# Reading a minibinder's interface with alkylmercury lyase

The starting design is a 94-residue minibinder that rests its second and third helices against a mostly loop-built surface of alkylmercury lyase.

Target sequence: MEITIQSFDGCPNRDLLEQRLAQALNSCGGDVTIAHHSVETPEDAARVGFRGSPTVLIDGVDPFAEGHAFVGLACRVYRTADGPSGSPSVAQLRAAIKDATTGQGEGSAL

Starting binder: SELKEKVERAMEVLVNAVETKEEIKGAIAKVMEIVKGLSPEDRRAIIRVAGKLNFKILIGLEEAKSEEEKEELVKKAKEEIKKEFEELLKKLMQ

Co-folded model of the target and the binder:
């Protein structure tokens, strides 16, 4: 499993995401690789489809993408059980990691 | 000095942006452009302050329930931006 953190350098919420992700992974069995990709310009944001800082990709997929296609060099707001936050909650991250680990097997049986 | 000028320009971006919700989403990109050419340490310090303020304002504007709440938020945000950037400038000029 590869997890990519996309952010701009200096983003205060990147630290929050890193802290919560470490906690979420502490309860996971298995090998996880964490990569960091800086997004520093509006042109880079457009090139990679950056949905704001920080973004977490699990095996190249954003599990928190909504139906909106916002792309840009901006701060990202996540909705959590405790209100708006600069990062998904630990619970949200754990759920996304579990979903990625189980894959999309339900659809392939038929 | 270049540092002082860029810190003041970054502050002005946020002050101007807080008056419109749409400009606040684009503010951090403008700040990042302004601070190019500064040392990595100075860039990160300015971006961190701007990012914290930008994020707080985004949430406040999205959650405001009336034009009166938005106007009060704008007034308070402008005061906070000026205070935080003045403190940042003092720290960076040491």

On helix 2, the binder's Ile28, Ala29 and Met32 cover a hydrophobic patch formed by the target's Phe8, Leu73 and Ala74. Helix 3 stretches from salt bridges with the target's Asp9 and Asp15, past its Cys75 and Val77, to salt bridges with its Arg79.

All structures and binding effects here are computed, not measured, and may be mistaken. Each candidate changes the parent, the best binder so far.

## Candidate 1

What would you expect isoleucine 28 to asparagine, isoleucine 47 to leucine and arginine 48 to glutamine to do to binding?

They are predicted to weaken it greatly, so the parent stays. Polar Asn28 only grazes the target's Phe8 and Ala74, where isoleucine packs. Leu47 shifts from the target's Phe8 and Gly10 to Asp9, and uncharged Gln48 loses the salt bridge to its Asp15. The individual costs cannot be separated.

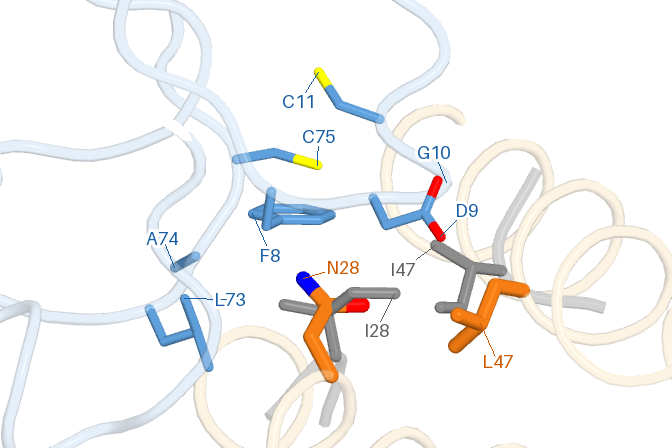
Isoleucine 28 to asparagine and isoleucine 47 to leucine near the target's Phe8, Asp9 and Ala74, with old side chains gray, new ones orange and target residues blue. Dashes in these pictures mark polar contacts in a single prediction; a bond that most other predictions lack is treated as absent in the text.

## Candidate 2

With glycine 51 to alanine and lysine 82 to glutamate, does the binder retain less affinity than the parent?

No, it is predicted to hold more, and both changes carry forward. On helix 3, Gly51 hardly reaches the target, whereas alanine's methyl group packs against the target's Phe8 and Pro12. Alanine also suits helices better. It is the likelier contributor, since binder position 82 makes no lasting contact, but neither change is tested alone.

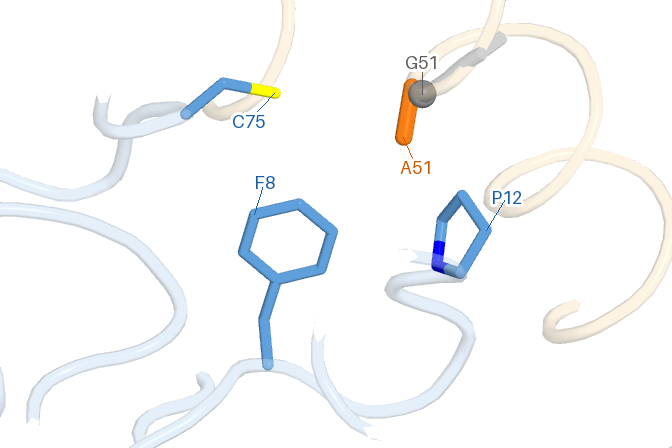
Glycine 51 to alanine beside the target's Phe8, Pro12 and Cys75.

## Candidate 3

Is alanine 51 to arginine, together with lysine 52 to arginine, affinity-enhancing, affinity-reducing or neutral?

Strongly affinity-reducing, by prediction, and the pair is dropped. Arg51 gains a salt bridge to the target's Glu40 and a hydrogen bond to its Asp9 backbone, while Arg52 has no stable contact. However, helix 2 loses packing on the target's Phe8 and Leu73, suggesting that the long Arg51 crowds its neighbours.

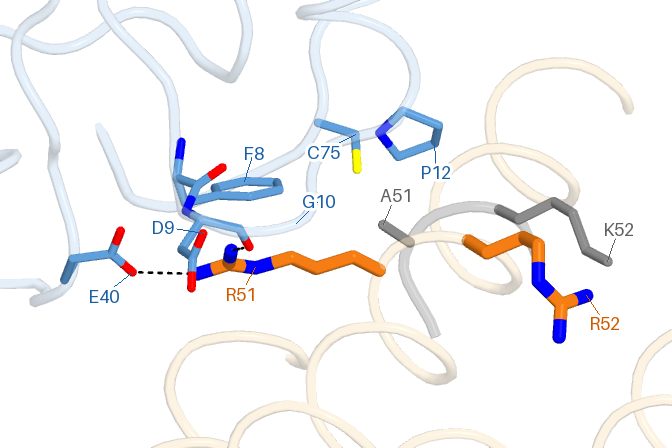
Alanine 51 to arginine and lysine 52 to arginine near the target's Phe8, Asp9 and Glu40.

## Candidate 4

Is a binder with asparagine 16 to glutamate, lysine 25 to proline and proline 40 to serine better than the parent, worse or the same?

Worse in predicted binding, so the parent stands. Binder positions 16 and 40 stay clear of the target. Lys25 lies against the target's Phe70, a contact proline gives up. Proline may also distort helix 2, making it the main suspect.

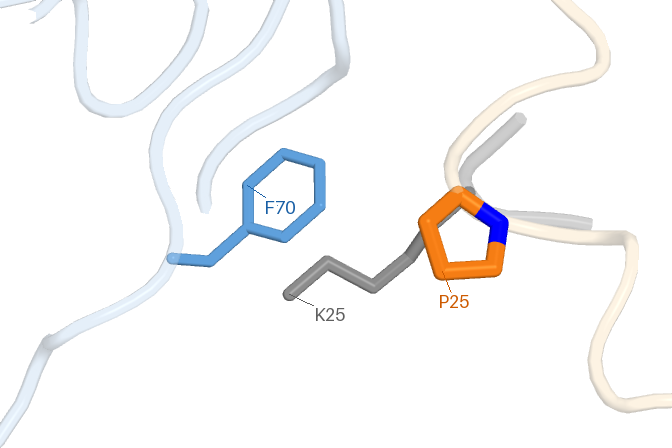
Lysine 25 to proline beside the target's Phe70.

## Candidate 5

For binding, do arginine 44 to serine, phenylalanine 55 to tyrosine and glutamate 63 to arginine make an upgrade or a downgrade?

Neither; the move is predicted to be sideways and is not kept. Ser44 forfeits the salt bridge to the target's Asp9. Tyr55 moves from the target's Val77 and Ser85 toward Pro12 and Asn13, hydrogen-bonding to the Ser53 backbone, and Arg63 bonds to the target's Asp82 backbone. Gains and losses may cancel.

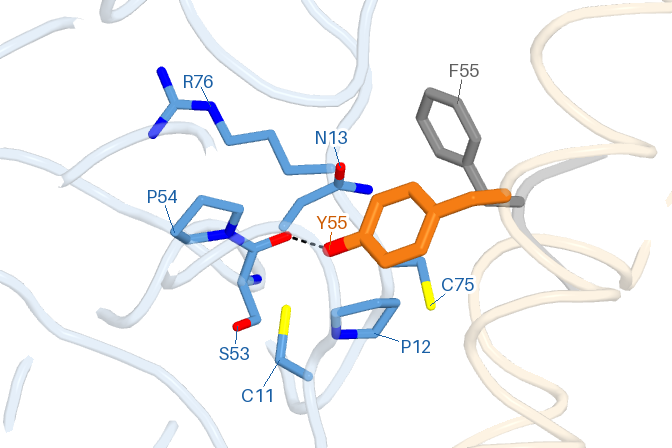
Phenylalanine 55 to tyrosine among the target's Pro12, Asn13, Ser53 and Cys75.

## Candidate 6

How does phenylalanine 55 to threonine affect recognition of the target?

Predicted recognition improves, and this becomes the parent. Threonine gives up the ring's packing on the target's Val77, Ser85 and Gly86 but hydrogen-bonds to its Asn13. The binder's Ile28 now also meets the target's Ala74 and Cys75, so the smaller side chain may let the helices settle closer.

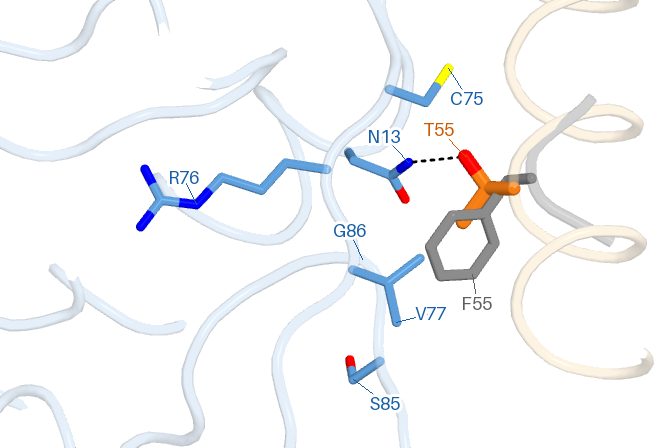
Phenylalanine 55 to threonine near the target's Asn13, Val77 and Ser85.

## Candidate 7

What, if anything, should isoleucine 59 to threonine and glutamate 62 to tyrosine do to binding strength?

Probably nothing, the prediction says, so the parent remains. Thr59 keeps the target's Val77 and Pro84 but loses Ser85. Tyr62 trades the salt bridge with the target's Arg79 for packing on its Val77 and Leu110, which hints that this charge pair is replaceable.

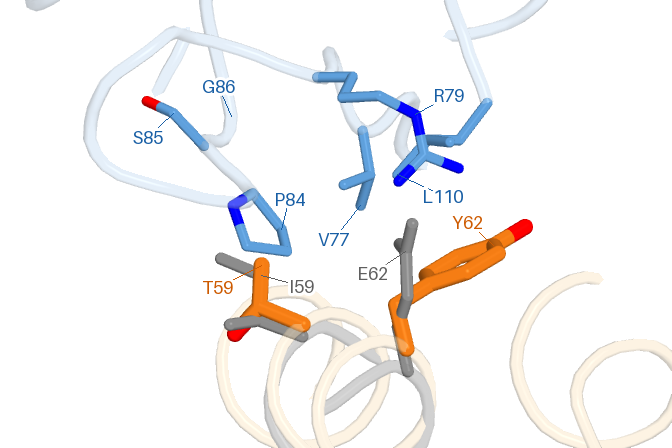
Isoleucine 59 to threonine and glutamate 62 to tyrosine near the target's Val77, Arg79 and Leu110.

## Candidate 8

Do methionine 32 to tyrosine, isoleucine 47 to asparagine and lysine 52 to phenylalanine leave less affinity than the parent has?

Yes, far less is predicted, and all are discarded. Tyr32 keeps methionine's partners and adds hydrogen bonds to the target's Glu40 and Asp9 backbone. Asn47 leaves the target's Phe8 and Gly10, while Phe52, like lysine, only brushes Pro12. Tyrosine's bulk could be costly, but the contacts do not settle the cause.

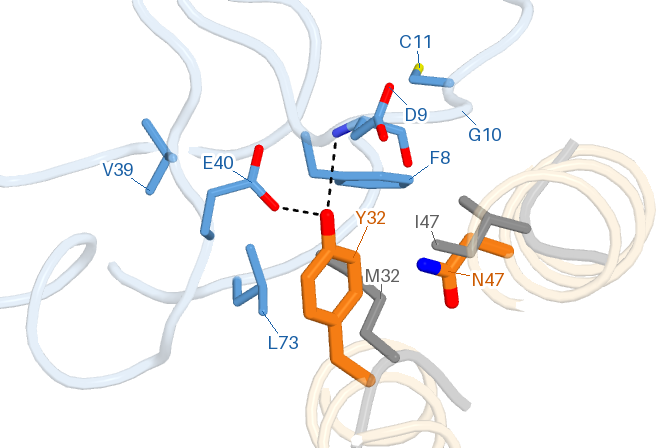
Methionine 32 to tyrosine and isoleucine 47 to asparagine near the target's Phe8, Asp9 and Glu40.

## Candidate 9

How would you classify the effect on affinity of isoleucine 47 to aspartate with glutamate 63 to valine?

Neutral in the prediction, leaving the parent in place. Asp47 loses packing on the target's Phe8 and Gly10, and Val63 touches its Pro84 as glutamate does. Unless valine compensates, Ile47 matters less than its contacts suggest, pointing to other changes as the trouble in candidates 1 and 8.

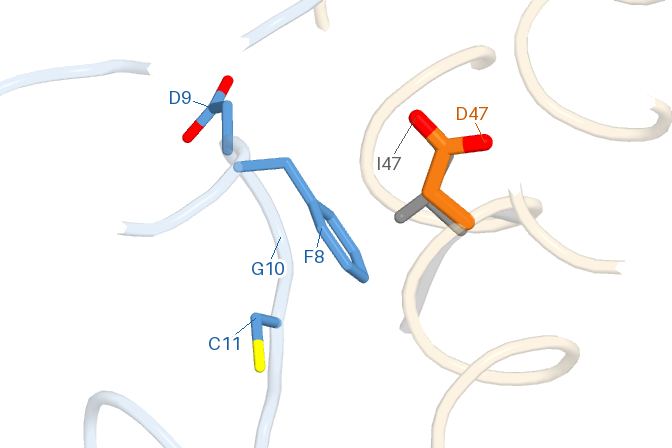
Isoleucine 47 to aspartate near the target's Phe8, Asp9 and Gly10.

## Candidate 10

Do glycine 26 to phenylalanine, methionine 32 to isoleucine and glutamate 62 to methionine leave binding better, worse or the same?

Better, as modelled, and all three carry forward. Phe26 reaches the target's Phe70, which glycine does not. Ile32 keeps the target's Phe8 and Leu73 while leaving its Glu40. Met62 replaces a salt bridge with packing on the target's Val77 and Arg79, still touching Pro84. Added nonpolar contact plausibly helps, though the credit is shared.

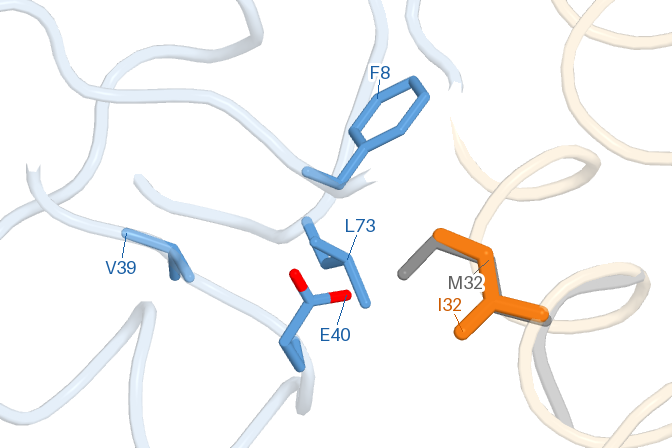
Methionine 32 to isoleucine near the target's Phe8, Glu40 and Leu73.

## Candidate 11

Is arginine 48 to methionine with alanine 51 to glutamate an upgrade or a downgrade for binding?

A predicted downgrade, so neither is adopted. Met48 still meets the target's Pro12 but cannot form the salt bridge with its Asp15. Glu51 pushes a charge among the target's Phe8, Pro12 and Cys75, where shedding water is probably costly. Either change could be responsible.

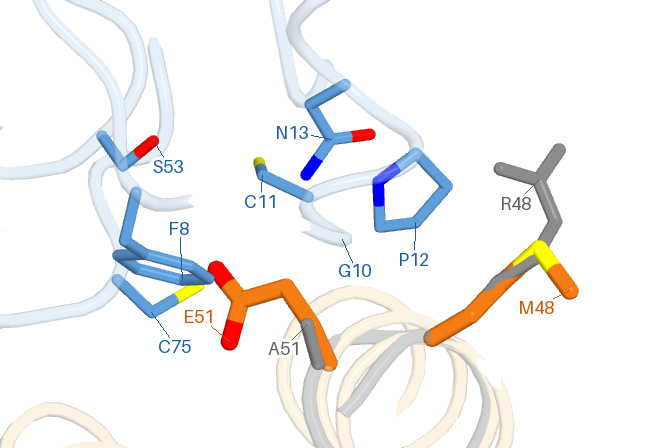
Alanine 51 to glutamate and arginine 48 to methionine near the target's Phe8, Pro12 and Cys75.

## Candidate 12

What does isoleucine 28 to phenylalanine mean for how well the binder recognises the target?

Predicted recognition suffers badly, and isoleucine stays. The ring keeps the target's Phe8 and Cys75 but loses Ala74. The binder's Ala29 and Arg44 also lose the target's Leu73 and Gly10, respectively. Phenylalanine appears too large to sit here without prying the surfaces apart.

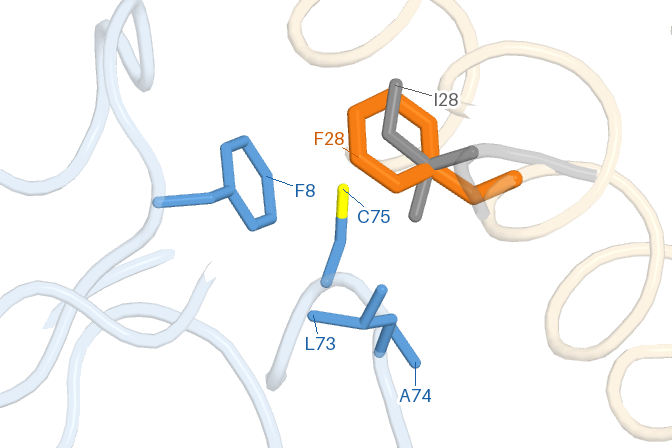
Isoleucine 28 to phenylalanine among the target's Phe8, Leu73, Ala74 and Cys75.

## Candidate 13

Would you expect leucine 58 to isoleucine to alter binding strength?

Probably not; predicted binding is about level, and leucine stays. On helix 3, isoleucine keeps the target's Val77 and lets go of its Cys75. A similarly sized hydrophobic side chain seems sufficient.

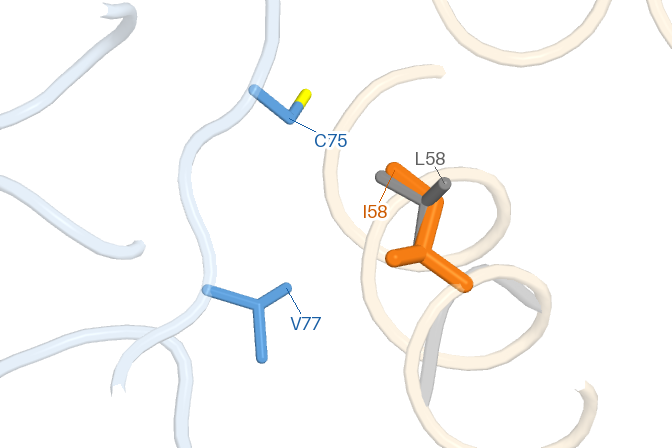
Leucine 58 to isoleucine beside the target's Cys75 and Val77.

## Candidate 14

Does arginine 43 to lysine leave the binder with less affinity than the parent?

No, predicted affinity is about the same, and the parent is retained. Both side chains are positive and merely skim the target's Asp9, so little is at stake.

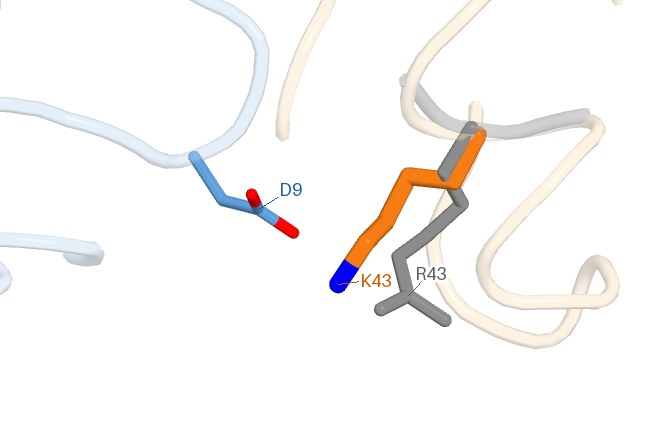
Arginine 43 to lysine near the target's Asp9.

## Candidate 15

Would you call isoleucine 28 to valine with lysine 52 to arginine affinity-enhancing, affinity-reducing or neutral?

Neutral, as computed, and neither is kept. Val28 loses the target's Ala74 but holds its Phe8 and Cys75, as Phe28 does, so bulk better explains phenylalanine's cost. Arg52 only grazes the target's Pro12, and its apparent harmlessness points to Arg51 in candidate 3.

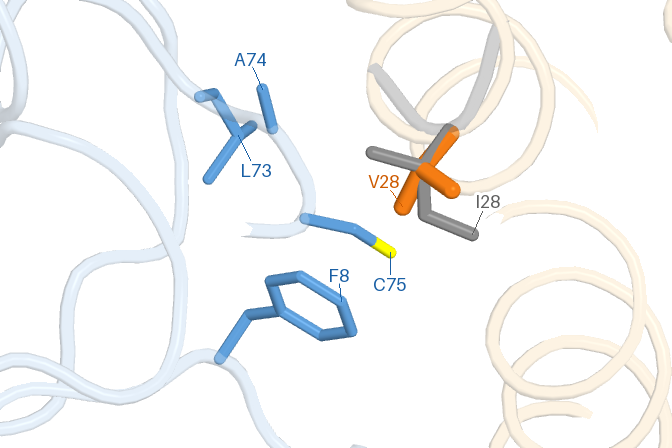
Isoleucine 28 to valine among the target's Phe8, Ala74 and Cys75.

## Candidate 16

With lysine 25 to phenylalanine and isoleucine 28 to tryptophan, is binding better than the parent's, worse or the same?

Much worse, by prediction, so the parent holds. Phe25 keeps the target's Phe70 and adds Ala74, while Trp28 adds its Leu73 to isoleucine's partners. Those contacts do not explain the drop, but candidate 12 suggests that tryptophan overfills the site.

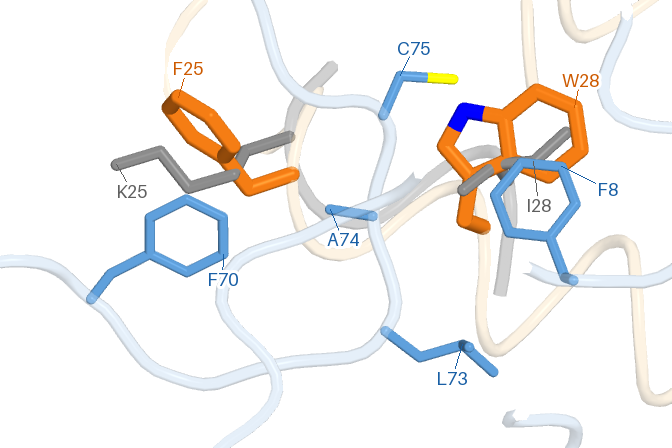
Isoleucine 28 to tryptophan and lysine 25 to phenylalanine near the target's Phe8, Phe70 and Leu73.

## What this target wants

The best design is candidate 10, predicted to bind far better than the start, with a confidently modelled interface. It carries Phe26, Ile32, Ala51, Thr55, Met62 and Glu82.

Final binder: SELKEKVERAMEVLVNAVETKEEIKFAIAKVIEIVKGLSPEDRRAIIRVAAKLNTKILIGLMEAKSEEEKEELVKKAKEEIEKEFEELLKKLMQ

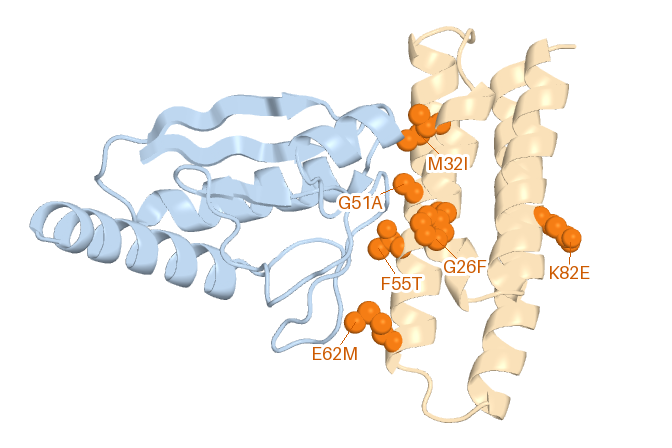
The final complex, with the target pale blue, the binder pale orange and side chains that differ from the start as orange spheres.

The predictions favor compact hydrophobic side chains around the target's Phe8: isoleucine or valine at binder position 28, isoleucine at 32 and alanine at 51. At 55 they prefer a small hydrogen-bonding partner for the target's Asn13 to phenylalanine.

Toward the edges, the favored binder sets Lys25 and Phe26 against the target's Phe70, and Leu58, Ile59 and Met62 against its Val77. The binder's Arg48 seems worth keeping opposite the target's Asp15, although it is never changed alone. Binder positions 43, 47 and 63 look more forgiving.

The predictions argue most clearly against an aromatic ring at binder position 28. On evidence from combined changes, they also disfavor asparagine there, tyrosine at 32, long charged side chains at 51 and proline at 25. Around the target's Phe8, a snug fit appears to matter more than extra contacts.